# Mutating a minibinder against a Streptomyces single-stranded DNA-binding protein

The target is a single-stranded DNA-binding protein from Streptomyces, or possibly one domain of it.

Target sequence: MVGETVVTVVGNLTDDPEIRTTPSGDAVTHFTVASTPRTFDRQSNEWRDADTLFLRCSAWRQTAEHVARSLARGTRVIVQGRLHQRTYENKEGEKRTVIELEALEVGPSLRYADAAVGRISHSGAPGGTLFDTASSTPDETRGDLDGEKSAPRSPTHPF

Starting minibinder: NDYEEEARFFLSMIRGMYNYMKENGKPSERQKKQFKSLIEQGKEEYPEHSDEYEALLEKFEKEQ

Every structure here is computed, and all binding outcomes are inferred from those predictions rather than measured.

1. The first mutation is Y to F at position 20, in the binder's first helix, where the tyrosine rests against target N12 and A34. It is predicted to be harmless but brings no gain, so the starting design remains the current lead. F20 still touches target N12, though no longer A34, and the hydroxyl appears dispensable.

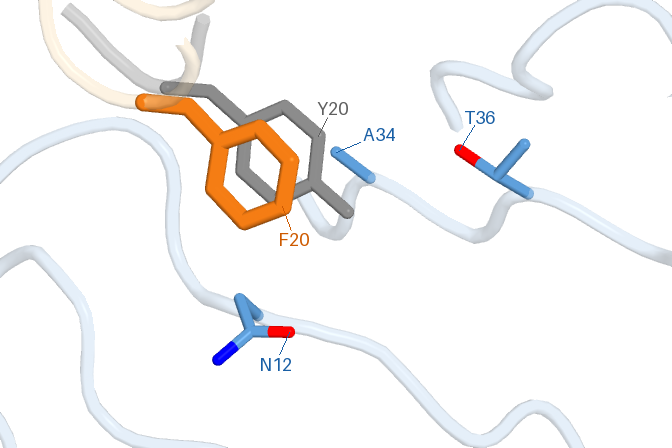
Y to F at position 20, with the old side chain in gray, the new one in orange and target N12, A34 and T36 in blue. In every panel, a dashed line is a polar contact in that particular model; only those that persist from model to model count as bonds in the text.

2. This step combines Y to N at position 3, F to W at 9 and Q to T at 34. In the first helix, Y3 lies against target N90 and K91, and F9 against target R56; in the second, Q34 hydrogen-bonds to the backbone of target T52. The variant is a poorer predicted binder and is dropped. It cannot be placed reliably on the target, and no single mutation can be blamed.

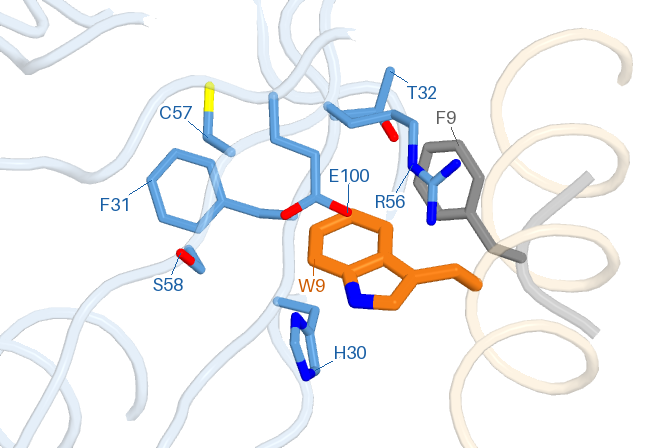
F to W at position 9, near target H30, T32 and R56.

3. The first helix receives S to Y at position 12, M to E at 13 and G to A at 16. M13 sits against target F54, while S12 grazes target D15 and G16 grazes target T14 and D15. The set is predicted to be harmful. Its binding geometry is uncertain, but trading a nonpolar contact for a charge beside an aromatic ring may contribute.

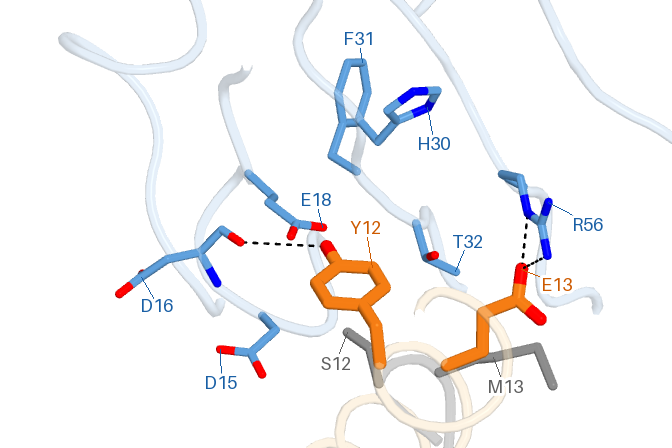
S to Y at position 12 and M to E at 13, with target D15, E18, T32 and R56.

4. Next comes F to L at position 9, replacing the ring that leans on target R56. The result is a far better predicted binder and becomes the current lead. L9 meets target H30 and the binder shifts: its R8, M13 and Y20 gain contacts with target R20, R56 and T14, respectively. Some contacts are lost, including the hydrogen bond from binder Q34 to target T52. The smaller leucine probably lets the helix settle more comfortably against the target's strands.

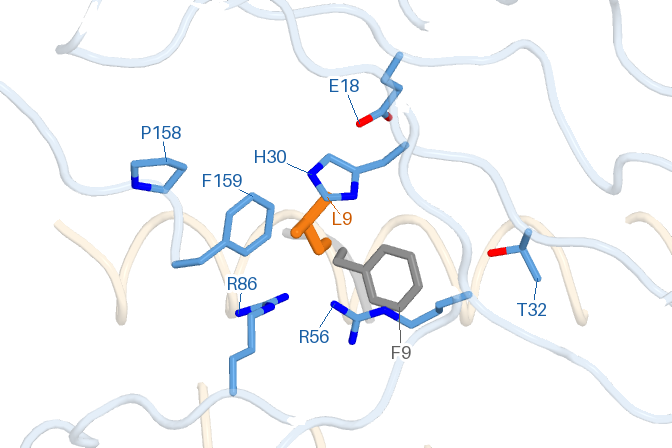
F to L at position 9, among target E18, H30, R56 and R86.

5. The mutations are D to K at position 2, E to K at 6 and M to H at 17. D2 brushes target T87 and Y88, E6 forms salt bridges with target R56 and R86, and M17 contacts target F54. Together they are predicted to be very harmful. No dependable complex emerges, plausibly because lysine at position 6 would repel the arginines that glutamate attracts.

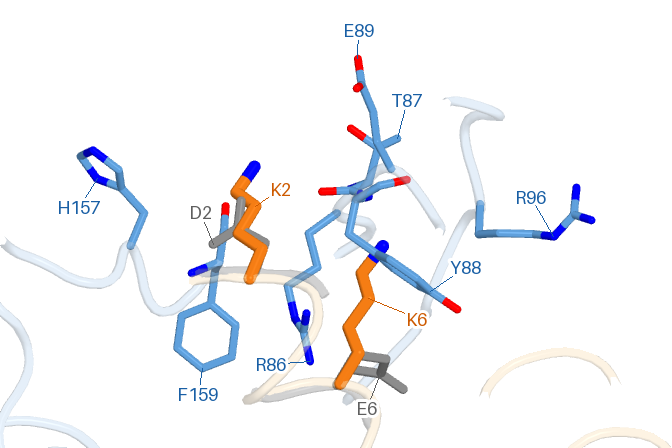
E to K at position 6 and D to K at 2, overlaid on the earlier pose beside target R86, T87 and Y88.

6. Here L to K at position 9 joins E to P at 45 and Y to T at 46. L9 touches target H30; E45, ending the second helix, pairs with target R96; and Y46, in the following loop, hydrogen-bonds to target Y88. This is a much poorer predicted binder. Its placement is unresolved, and either the lost interactions or proline's strain on the helix could be responsible.

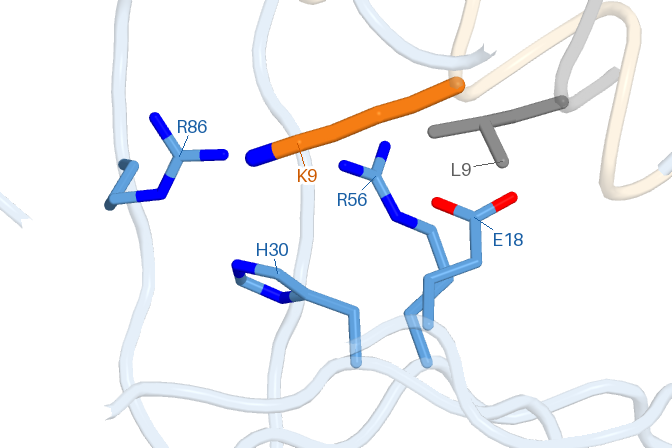
L to K at position 9, with target E18, H30, R56 and R86.

7. The binder's loops take N to M at position 1, S to T at 28 and Y to F at 46. N1 has no stable partner, while S28 and Y46 hydrogen-bond to target D51 and Y88, respectively. The combination is predicted to be harmless, and the current lead stays. M1 reaches target R86, T28 lets go of target D51, and F46 remains against target Y88, which now hydrogen-bonds to binder E45. Gains and losses may cancel.

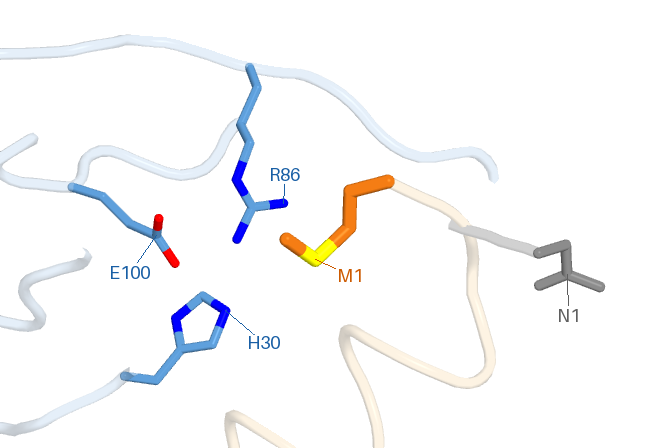
N to M at position 1, with the old binder overlaid on the new pose near target H30, R86 and E100.

8. R to S at position 30 replaces a second-helix arginine that forms a salt bridge with target D51. The mutation is predicted to be harmful. S30 hydrogen-bonds to the same aspartate, but binder Q31 loses contact with it. A short, neutral side chain seems a weak substitute for the charge pair.

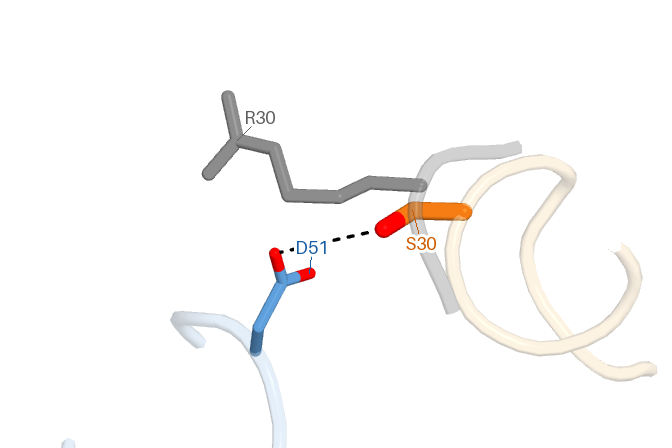
R to S at position 30, beside target D51.

9. L to V at position 9 shortens the side chain facing target H30. This gives a poorer predicted binder. V9 keeps that contact, but a salt bridge between binder R8 and target E18 disappears. Valine branches close to the backbone and favors helices less than leucine, which may disturb the local fit.

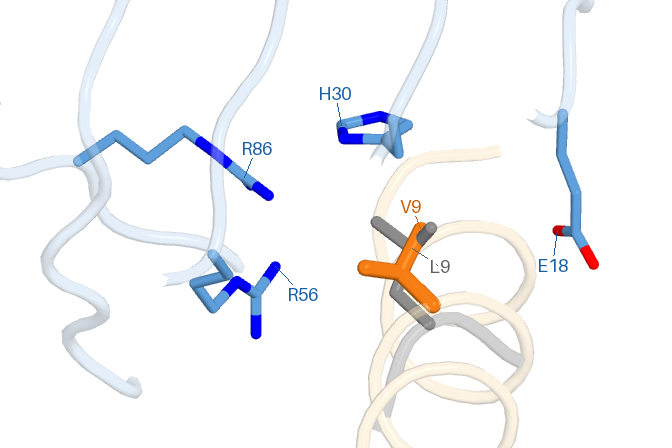
L to V at position 9, near target E18, H30, R56 and R86.

10. L to M at position 9 offers target H30 a longer, unbranched side chain in place of leucine. It is predicted to be very harmful. M9 still touches the histidine, so the contacts do not explain the loss. Leucine's particular shape may matter more than hydrophobicity alone.

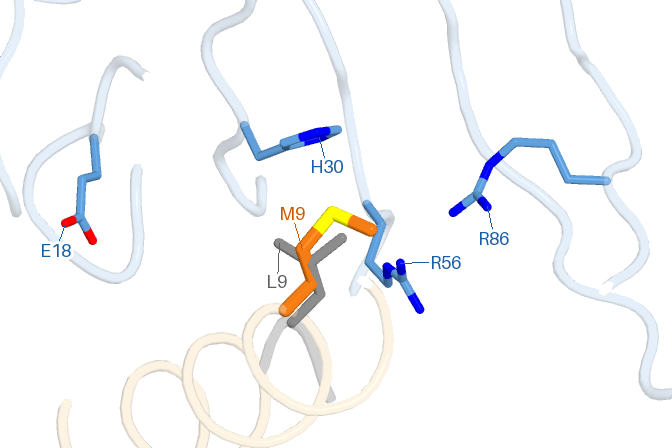
L to M at position 9, near target E18, H30, R56 and R86.

11. This step makes L to I at position 9, F to Q at 10 and G to Q at 16. L9 rests on target H30, while F10 and G16 only skim target R56 and T14, respectively. The variant is a far poorer predicted binder. With no trustworthy model of the complex, altered branching, a lost ring and crowding at position 16 all remain possible causes.

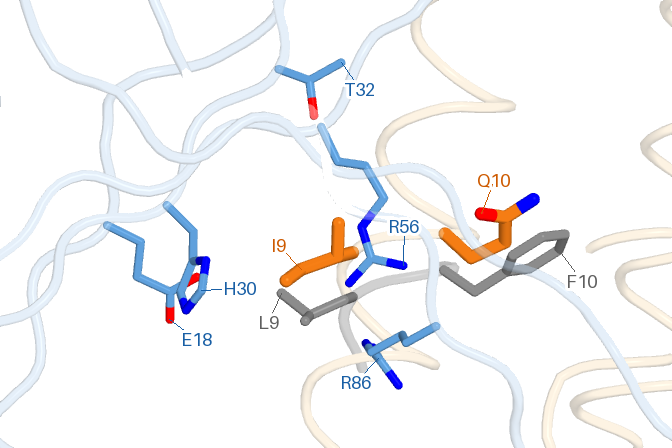
L to I at position 9 and F to Q at 10, with target H30, T32 and R56.

12. N to S at position 1 accompanies D to P at 2 and R to I at 8. N1 has no lasting contact and D2 grazes target T87 and Y88, whereas R8 pairs with target E18 and lies against the like-charged target R20. The set is predicted to be harmful. S1 and P2 stay peripheral, and I8 hardly reaches target R20. Losing the salt bridge and packing may outweigh any relief from repulsion.

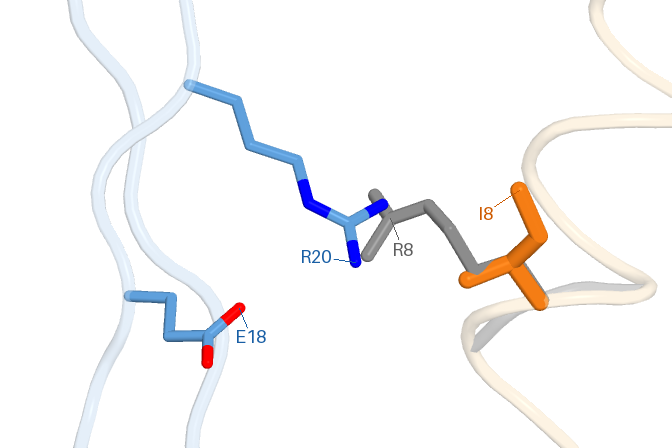
R to I at position 8, beside target E18 and R20.

13. Y to N at position 3 now comes alone, removing the ring that lies against target N90 and K91. The result is a much poorer predicted binder. N3 touches both residues, while the distant binder Q31 loses target D51. These contacts hardly explain so large a drop, though the broad ring may supply surface that asparagine cannot.

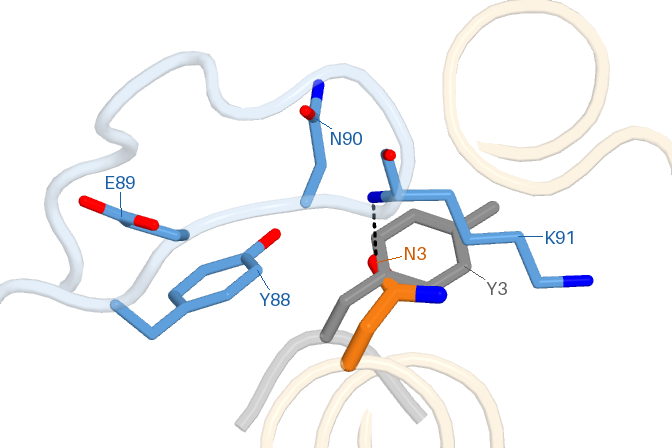
Y to N at position 3, with target Y88, E89, N90 and K91.

14. The mutations are M to Y at position 13, Y to F at 20 and L to N at 38. M13 contacts target R56; Y20 touches target T14, A34, T52 and F54 and hydrogen-bonds to target T36; L38 has no steady target partner. This better predicted binder becomes the current lead. Y13 spans target T32, F54 and R56 and hydrogen-bonds to the F54 backbone, F20 keeps target A34, T52 and F54, and N38 stays unengaged. The tyrosine's ring and hydroxyl plausibly explain the gain, although that mutation is not tested alone.

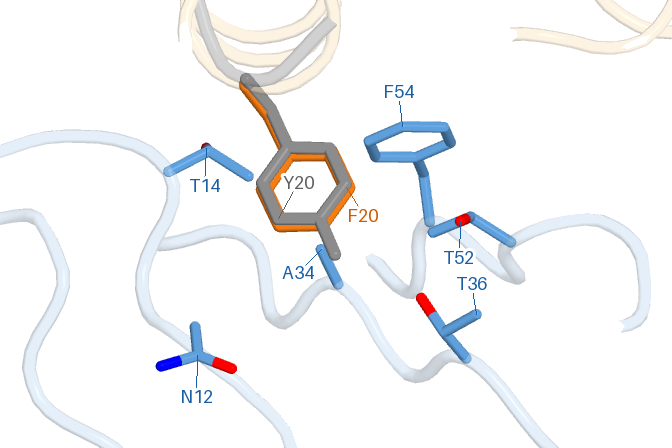
Y to F at position 20, among target T14, A34, T36, T52 and F54.

15. E to V at position 45 replaces the glutamate paired with target R96. It is predicted to be very harmful. The binder no longer has a well-defined position, suggesting that this salt bridge anchors it, though valine may also unsettle the helix end.

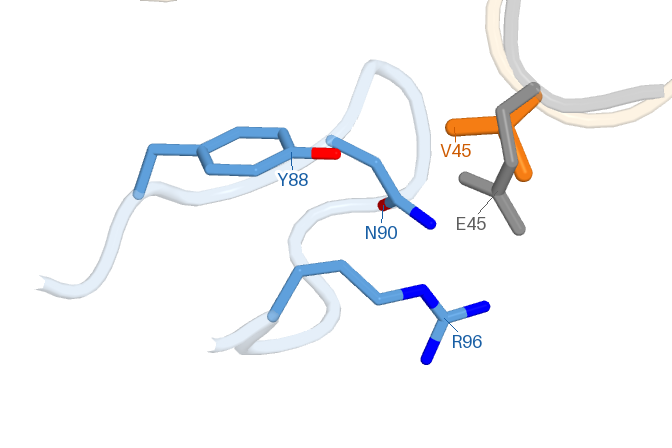
E to V at position 45, overlaid on the earlier pose near target Y88, N90 and R96.

16. This step brings F to Y at position 20, E to D at 23 and H to L at 49. F20 contacts target A34, T52 and F54, E23 pairs with target R73, and the loop residue H49 has no consistent partner. The set is predicted to be harmless, leaving the current lead in place. Y20 regains target T14 and T36, D23 keeps the salt bridge, and L49 stays clear. Either ring and either acid seem acceptable.

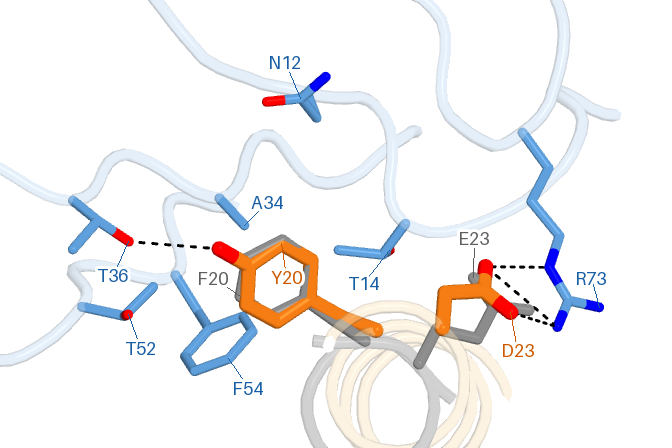
F to Y at position 20 and E to D at 23, with target T14, T36, F54 and R73.

17. G to N at position 16 comes with N to H at 19 and E to Y at 45. G16 lightly touches target T14, N19 lies against target R73, and E45 pairs with target R96. The variant is a far poorer predicted binder. Its contacts cannot be assigned with confidence; losing the glutamate would fit step 15, but the other mutations may contribute.

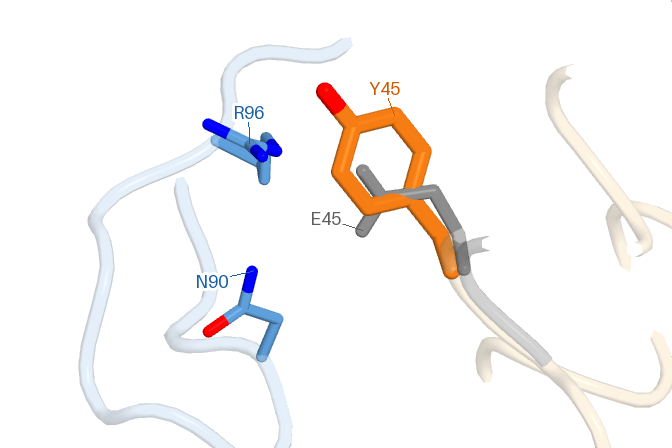
E to Y at position 45, overlaid on the earlier pose beside target N90 and R96.

The best design comes from step 14 and is a far better predicted binder than the start. It carries F to L at position 9, M to Y at 13, Y to F at 20 and L to N at 38.

Final sequence: NDYEEEARLFLSYIRGMYNFMKENGKPSERQKKQFKSNIEQGKEEYPEHSDEYEALLEKFEKEQ

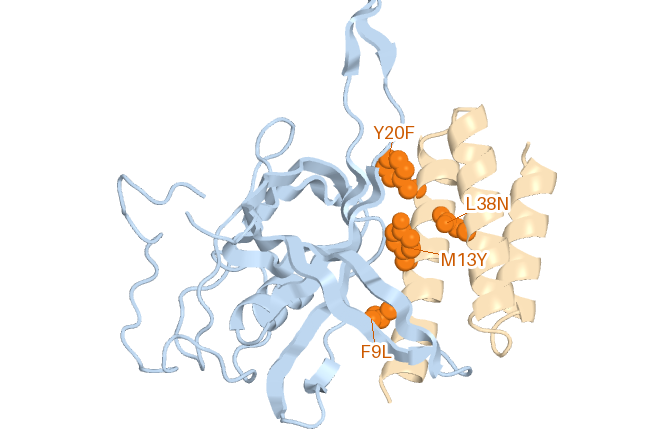
The final complex, with the target pale blue, the binder pale orange and side chains that differ from the start as orange spheres.

The predictions favor a first helix whose side chains closely fit the target's strands: tyrosine at position 3 against target N90 and K91, leucine at 9 against target H30, probably tyrosine at 13 across target T32, F54 and R56, and phenylalanine or tyrosine at 20 against target A34, T52 and F54. Either ring also appears to serve at loop position 46, beside target Y88.

Around these, they favor complementary charges. Single mutations support glutamate at 45 for target R96 and arginine at 30 for target D51. Combined mutations point less firmly to glutamate at 6 for target R56 and R86, and to keeping arginine at 8, while either acid at 23 pairs with target R73. The changes to avoid are removing or reversing these charges, shrinking Y3 to asparagine, and treating other hydrophobic residues as equivalent to L9.